The target was a transcriptional repressor from a Bacteroidia bacterium, or possibly one domain of it: MDKKFWRQHGLRRTDCRMAVVGCLEAHATALSAQSLREEIGEIYDRTTFYRTLLTLEERGVIHRIVADSEVVKYALNVRRDLTEQHAHFYCDGCKQVWCLTQLAAPRYALRAGFTMTRVDCVVHGLCAECAKLLCRVGERRGD

The starting design was a 90-residue minibinder: MARLERAGASGGFRLRIENDTRLLNPALRELRRAARREQRRTGRRVRLDILIIVAPRNMEGMKAVARSARRLFRRRGFTVSVEVRPAPPQ

The predicted pose of the binder on its target:
Amino acid sequence: MDKKFWRQHGLRRTDCRMAVVGCLEAHATALSAQSLREEIGEIYDRTTFYRTLLTLEERGVIHRIVADSEVVKYALNVRRDLTEQHAHFYCDGCKQVWCLTQLAAPRYALRAGFTMTRVDCVVHGLCAECAKLLCRVGERRGD
Amino acid sequence: MARLERAGASGGFRLRIENDTRLLNPALRELRRAARREQRRTGRRVRLDILIIVAPRNMEGMKAVARSARRLFRRRGFTVSVEVRPAPPQ
Repeated sequence: MDKKFWRQHGLRRTDCRMAVVGCLEAHATALSAQSLREEIGEIYDRTTFYRTLLTLEERGVIHRIVADSEVVKYALNVRRDLTEQHAHFYCDGCKQVWCLTQLAAPRYALRAGFTMTRVDCVVHGLCAECAKLLCRVGERRGD
Repeated sequence: MARLERAGASGGFRLRIENDTRLLNPALRELRRAARREQRRTGRRVRLDILIIVAPRNMEGMKAVARSARRLFRRRGFTVSVEVRPAPPQ
């Protein structure tokens, strides 16, 4: 990410911020805080690391995904307009999460007096690799 | 892969981390311990040469980690070089 990117989000470049963003940029799937910390190393203390995640989220650089209620994962926001939510895919087999950035989260009319703050749209299923594995197991059993 | 070995003849260490950045933390911990023991034993400044080989997509993030690692080890009294290189094709 260049200097213009950081300025537009109101952030100074720090090595920890660049390490987190670079790590997320390099992965096709969302990462847990633990996976991020394993990838960039423990040279950043826990306080600095977790504050970095909070700051990046507050400034709209990253977002949190809670796909299975027990694990929070993080992904990079590719769009500057942060009001548009997108769908995520959770694989029941490998537990990985993808951002489906081309699939907008649905909008629904709500009852009178209800106010919408966000919509979480998570598709559960099997990724291509896990689906292939299940197909092979089913063939052995069926035959 | 992570390999830690003595560098040349004279009391430095070389650490090579290839293709699996999850090995970074345990490898750096081991390097730090070994370097500290050698520095206490000899009373001389220990040289550390660290090479990290990652997929091209990981280069920007790992360069930031390398800058932080250089500062950290230098603050601890070591002479340090950290190089990040892209993995070759294949």

The site on the target took in helical residues D15, M18, A19, G22, A26 and R37 to I40, along with loop residues H27 and G41 to Y44. The binder faced it with two helices. Helix 1 lay by the target's E39 to E42 stretch, while helix 2 ran from the target's A26 past I40, I43, Y44 and D15. All the structures and outcomes here are model predictions, and none was measured experimentally. Each step made a pair of swaps in the working design, the best binder so far, and was compared with it.

Step 1 was A64V+S68I, and its predicted effect on binding was unfavorable. On helix 2, A64 had nestled against the target's D15, M18 and A19, while S68 touched I43 and hydrogen-bonded to Y44. The variant could not be placed reliably. The branched side chains may have crowded the site, and isoleucine had no hydroxyl to offer.

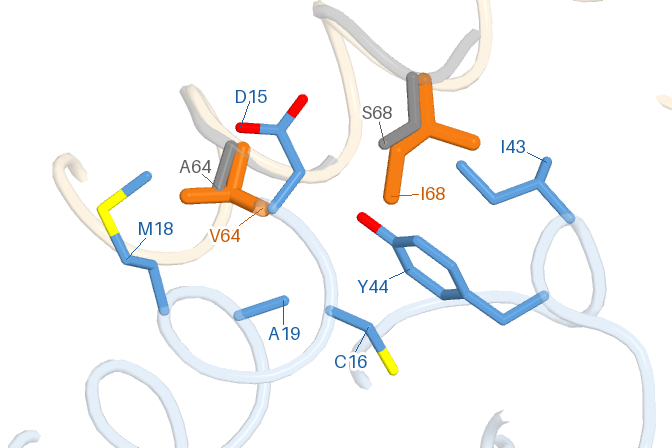
A64V+S68I overlaid on the earlier pose near target D15, M18, A19, I43 and Y44, with old side chains gray, new ones orange and target residues blue. These views use one predicted model apiece and draw its polar contacts as dashes; only those that persist from model to model count as bonds in the text.

For step 2, R57V+V65M, the model expected binding to fall. Both positions were on helix 2, where R57 had rested on the target's A26 and hydrogen-bonded to its backbone, and V65 had leaned on I40 and I43. No convincing complex emerged. Valine could not make arginine's bond, and methionine may have been too long for its spot.

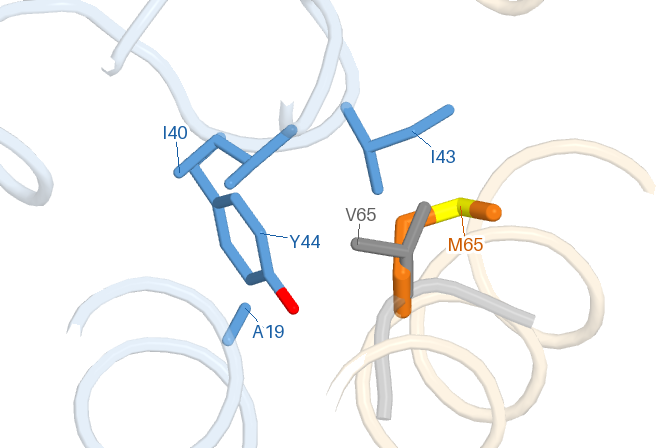
V65M beside target A19, I40, I43 and Y44.

The step 3 variant, R57A+S68R, was predicted to bind worse and was dropped. It removed the side chains that bonded to the target's A26 and Y44, and its position on the target became uncertain. A long, charged arginine was plausibly a poor neighbor for the target's hydrophobic I43.

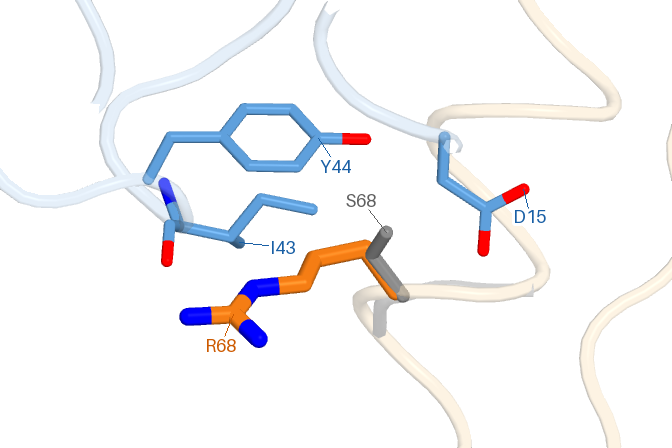
S68R overlaid on the earlier pose near target D15, I43 and Y44.

In step 4, S68W+R71H appeared to compromise modelled binding. R71, on helix 2, had formed a salt bridge with the target's D15, which a shorter, mostly uncharged histidine would struggle to keep. Tryptophan also replaced the serine bonded to the target's Y44. Without a dependable structure, either swap could have been responsible.

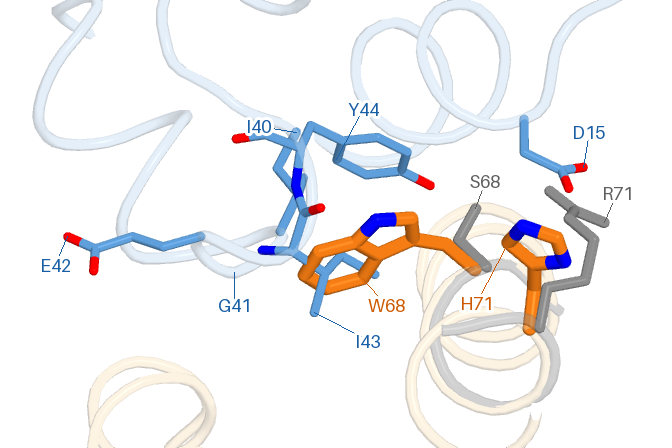
S68W+R71H overlaid on the earlier pose near target D15, I43 and Y44.

Step 5, R57A+T79R, brought no real change in predicted affinity and was not kept. A57 still touched the target's A26 without the hydrogen bond, and position 79, on a strand, made no lasting contact either way. The target's I43 gained the binder's L28 as a partner and lost S68. The arginine at 57 looked dispensable, which cast suspicion on S68R in step 3.

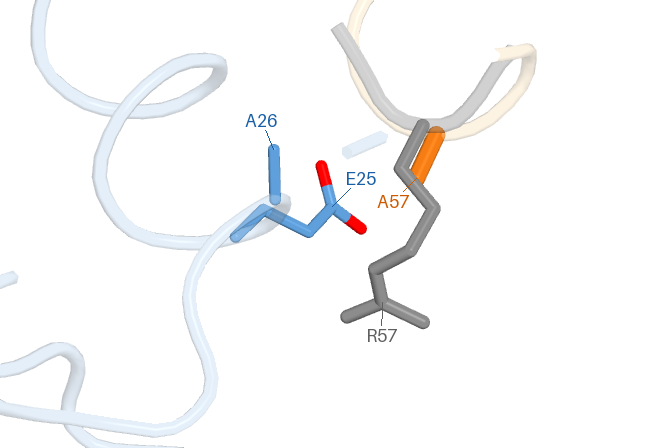
R57A beside target E25 and A26.

Step 6 was L28M+L72F, and the computed effect was about neutral. L28, on helix 1, had only grazed the target's I43, and methionine made no lasting contact. On helix 2, F72 lay against I43 as leucine had. An aromatic ring evidently fitted there, but the working design stayed unchanged.

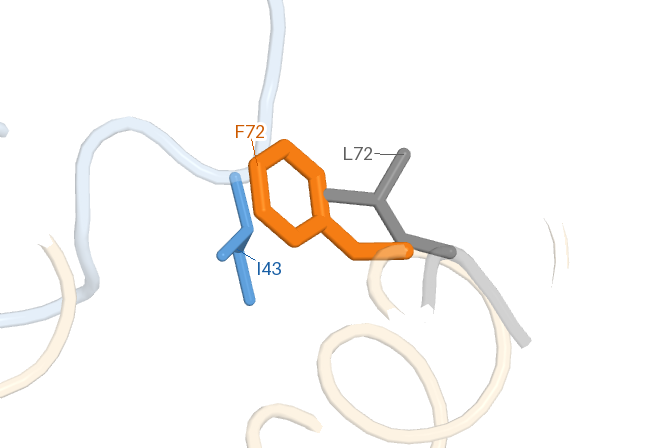
L72F beside target I43.

For step 7, N25H+A64R, the model expected weaker binding. The binder's N25, on helix 1, had sat against the target's G41 and E42 and hydrogen-bonded to the E42 backbone. The variant found no clear placement. Histidine may have missed the geometry of that bond, or arginine may have overfilled the space by the target's M18 and A19.

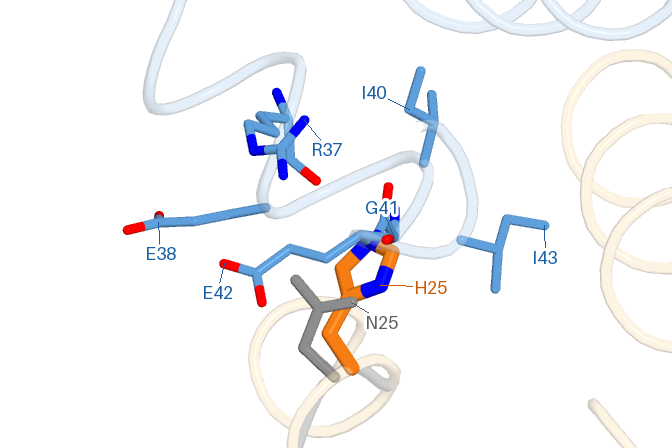
N25H overlaid on the earlier pose near target E38, G41 and E42.

The step 8 variant, N25H+R57Y, was dropped as a weaker predicted binder. Rings replaced the side chains bonded to the backbone of the target's E42 and A26, and no trustworthy complex resulted. Since position 57 had already managed without its bond, N25H seemed the likelier cause, though tyrosine's bulk could also have mattered.

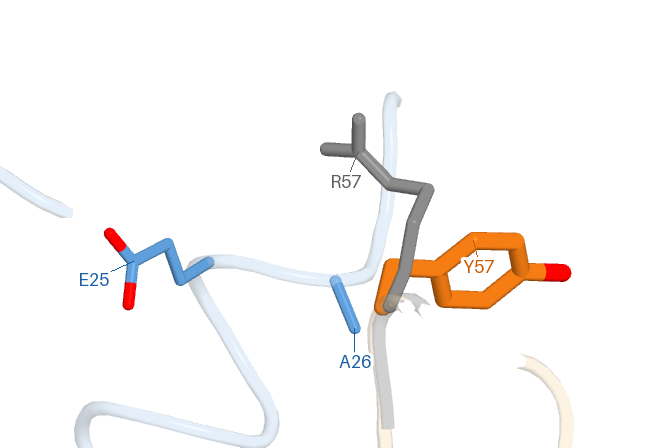
R57Y overlaid on the earlier pose near target E25 and A26.

In step 9, N25V+R57N appeared to hurt binding in the model, which could not settle on a placement. Valine is close to asparagine in size, but its side chain cannot hydrogen-bond to the target's E42. That suggested the amide at the binder's position 25 mattered, although the swap by the target's A26 clouded the comparison.

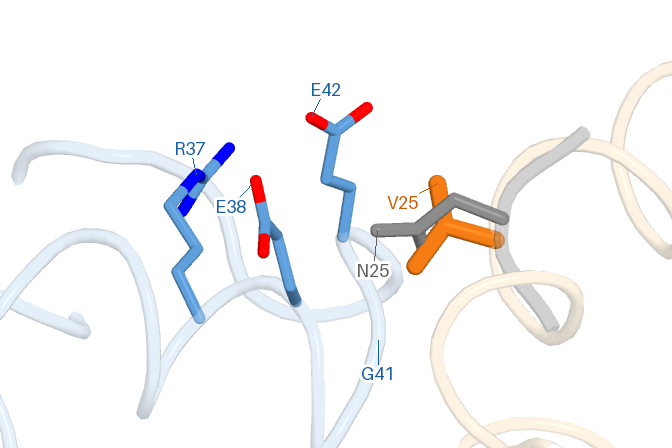
N25V overlaid on the earlier pose near target E38, G41 and E42.

Step 10, L24M+R29K, left predicted affinity about level and was not kept. On helix 1, L24 had brushed the target's E39 to G41, and methionine made firmer contact with I40. K29 preserved arginine's salt bridge to the target's E42, so either positive side chain seemed to serve.

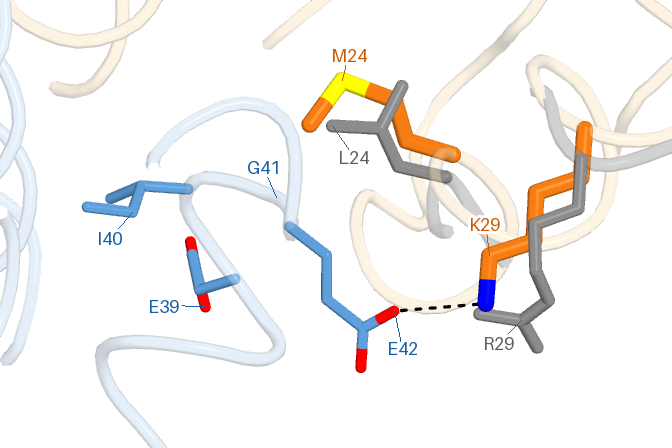
L24M+R29K beside target E39, I40, G41 and E42.

Step 11 was V65T+S68A, and the predicted effect was strongly favorable. Threonine has roughly valine's shape, with a hydroxyl in place of a methyl. T65 kept the packing against the target's I40 and I43 and added hydrogen bonds to the I40 backbone and to Y44, the latter through both its side chain and its backbone. A68 gave up serine's bond to Y44 but still touched I43 and Y44. Position 65 seemed to have taken over the polar role, though neither swap was tried alone. This became the working design.

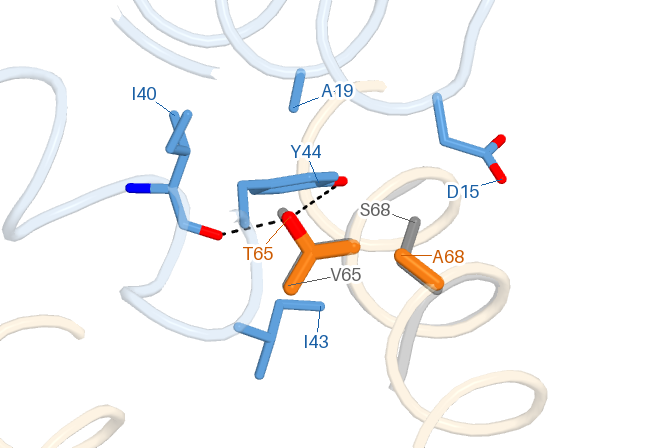
V65T+S68A beside target I40, I43 and Y44.

For step 12, E60D+A68S, the model expected binding to fall sharply and gave no reliable complex. The binder's E60, on helix 2, had sat near the target's like-charged E25, and aspartate kept that charge. Serine had been tolerated at 68 before, but might now have competed with T65 for the target's Y44. The earlier contacts did not clearly explain so large a loss.

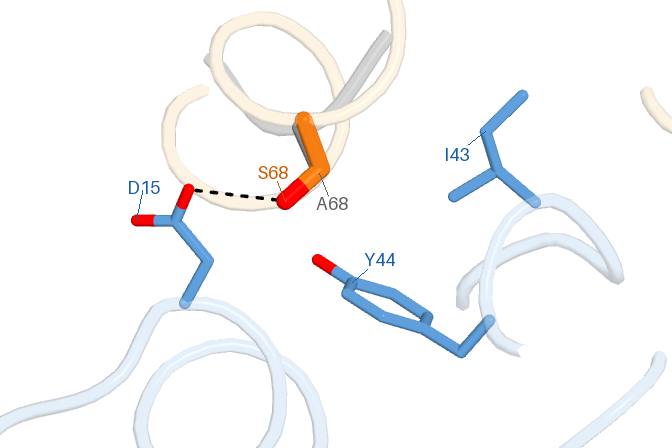
A68S beside target D15, I43 and Y44.

The step 13 variant, R57W+E60P, was predicted to bind less well and was set aside. W57 still lay on the target's A26, without the hydrogen bond, and P60 removed the like-charge pairing with the target's E25. Proline lacks the backbone NH that a helix uses, so any electrostatic relief may have been outweighed by strain in helix 2.

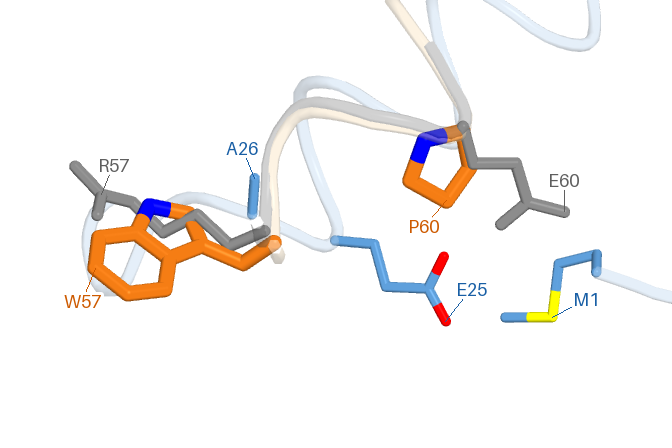
R57W+E60P beside target M1, E25 and A26.

In step 14, L24F+N25H appeared to damage modelled binding badly. In the working design, N25 was bonded to the backbone of both the target's E38 and E42, with L24 just skimming E39 to G41. The variant had no credible placement. Losing the amide was again a likely cause, and phenylalanine may have added crowding.

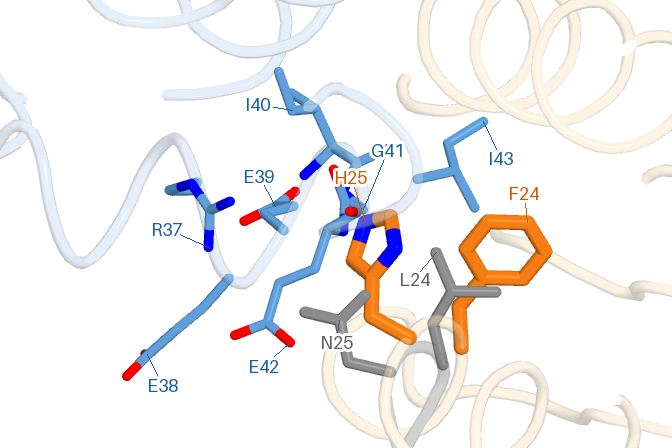
L24F+N25H overlaid on the earlier pose near target E38 to E42.

Step 15, A64N+T65I, gave a large loss in predicted affinity and no dependable structure. Isoleucine removed the hydroxyl that bonded to the target's I40 and Y44. Asparagine put a larger, polar group where A64 had fitted against the target's D15, M18 and A19. Either could have unseated the helix.

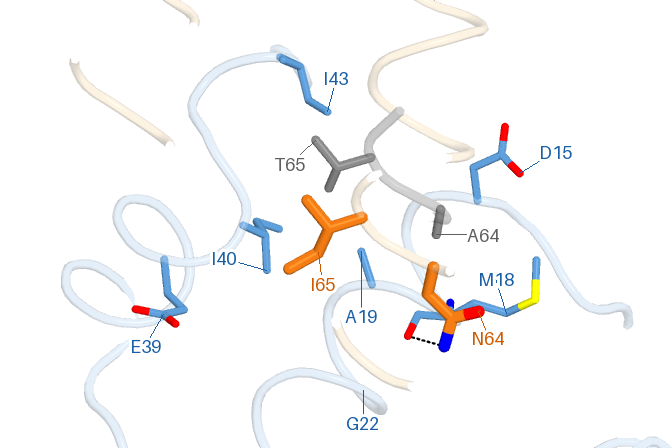
A64N+T65I beside target D15, M18, A19, I40 and I43.

Step 16 was T65I+A69W, and the computed effect was strongly unfavorable. The threonine hydroxyl was gone again, and tryptophan replaced a helix 2 alanine that had only just reached the target's I43. The binding arrangement became uncertain. The swap shared with step 15 pointed to T65 as important, though A69W could have clashed on its own.

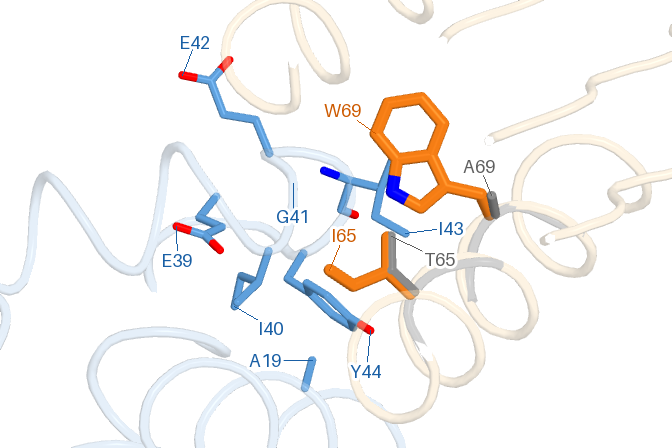
T65I+A69W overlaid on the earlier pose near target I40, I43 and Y44.

For step 17, R57A+N58K, the model expected binding to rise. A57 kept contact with the target's A26 while giving up the hydrogen bond. Next along helix 2, N58 had hardly touched A26, whereas the longer, positive lysine formed a salt bridge with the target's E39. Because R57A had been part of a neutral pair earlier, that bridge was the likelier source of the gain. Both swaps joined the working design.

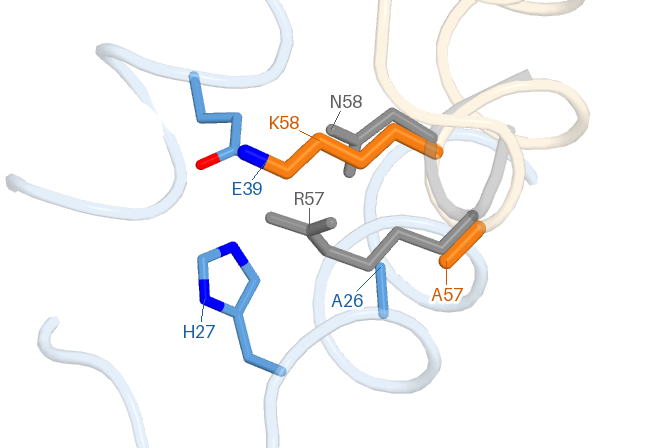
R57A+N58K beside target A26, H27 and E39.

The step 18 variant, A68Y+L72Y, was predicted to bind better and became the working design. Y68 kept alanine's contacts with the target's I43 and Y44 and extended to D15, while Y72 stayed against I43. The binder's T65 shifted its packing from I43 to Y44. The flat rings probably covered more of this patch. Position 68 could therefore hold a large residue, although isoleucine, arginine and tryptophan had fared poorly there, with other partner swaps and before T65 arrived.

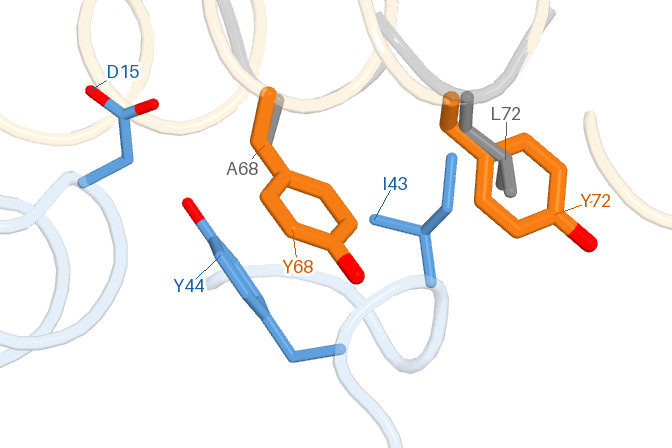
A68Y+L72Y beside target D15, I43 and Y44.

In step 19, R29L+A57V appeared to weaken modelled binding severely. Leucine lost the salt bridge to the target's E42 and made no lasting contact, while V57 touched A26 as alanine had. The missing charge was the more obvious explanation, especially as lysine had been tolerated at 29.

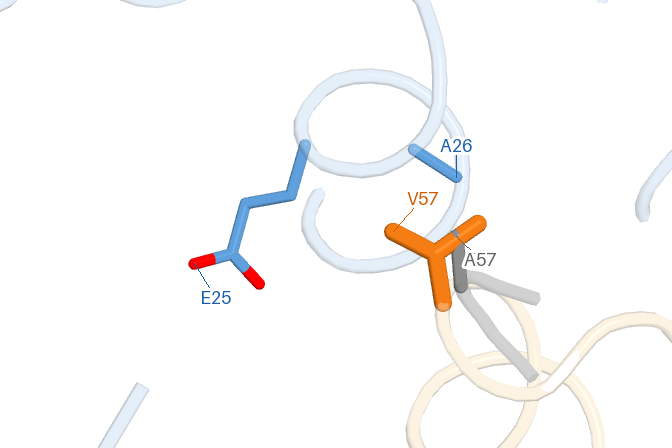
A57V beside target E25 and A26.

The best design overall came from step 18 and carried R57A+N58K+V65T+S68Y+L72Y relative to the start. It was predicted to bind far better than the starting design, with a confidently modelled interface: MARLERAGASGGFRLRIENDTRLLNPALRELRRAARREQRRTGRRVRLDILIIVAPAKMEGMKATARYARRYFRRRGFTVSVEVRPAPPQ

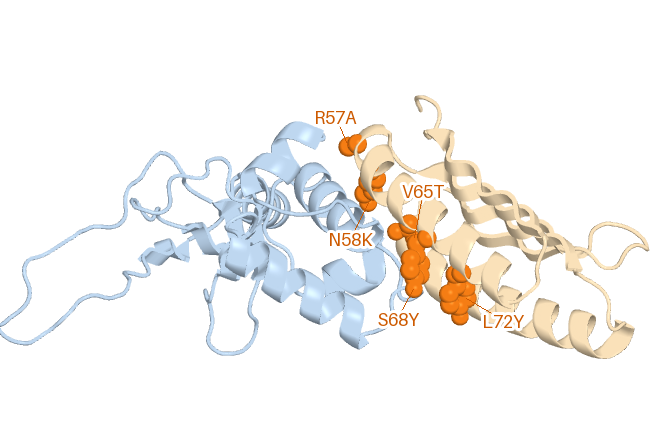
The whole final complex, with the target pale blue, the binder pale orange and side chains that differ from the start as orange spheres.

The predictions favor a binder that pairs well-placed hydrogen bonds with a covering for the target's I43 and Y44. On the binder, that means asparagine at 25 for the backbone of the target's E38 and E42, and threonine at 65 for I40 and Y44. Tyrosines at 68 and 72 suit the neighboring patch, and alanine suits both 64, against the target's D15, M18 and A19, and 57, against A26. Positive side chains should meet the target's acids: arginine or lysine at 29 for E42, lysine at 58 for E39, and arginines at 67 and 71 for D15.

The predictions argue against replacing the binder's N25, trading T65 for a purely hydrophobic residue, enlarging A64 or A69, giving up the charge at 29 or 71, or putting proline at 60. Since every swap came with a partner, these preferences are inferences, and the firmest are those that recurred across different pairs.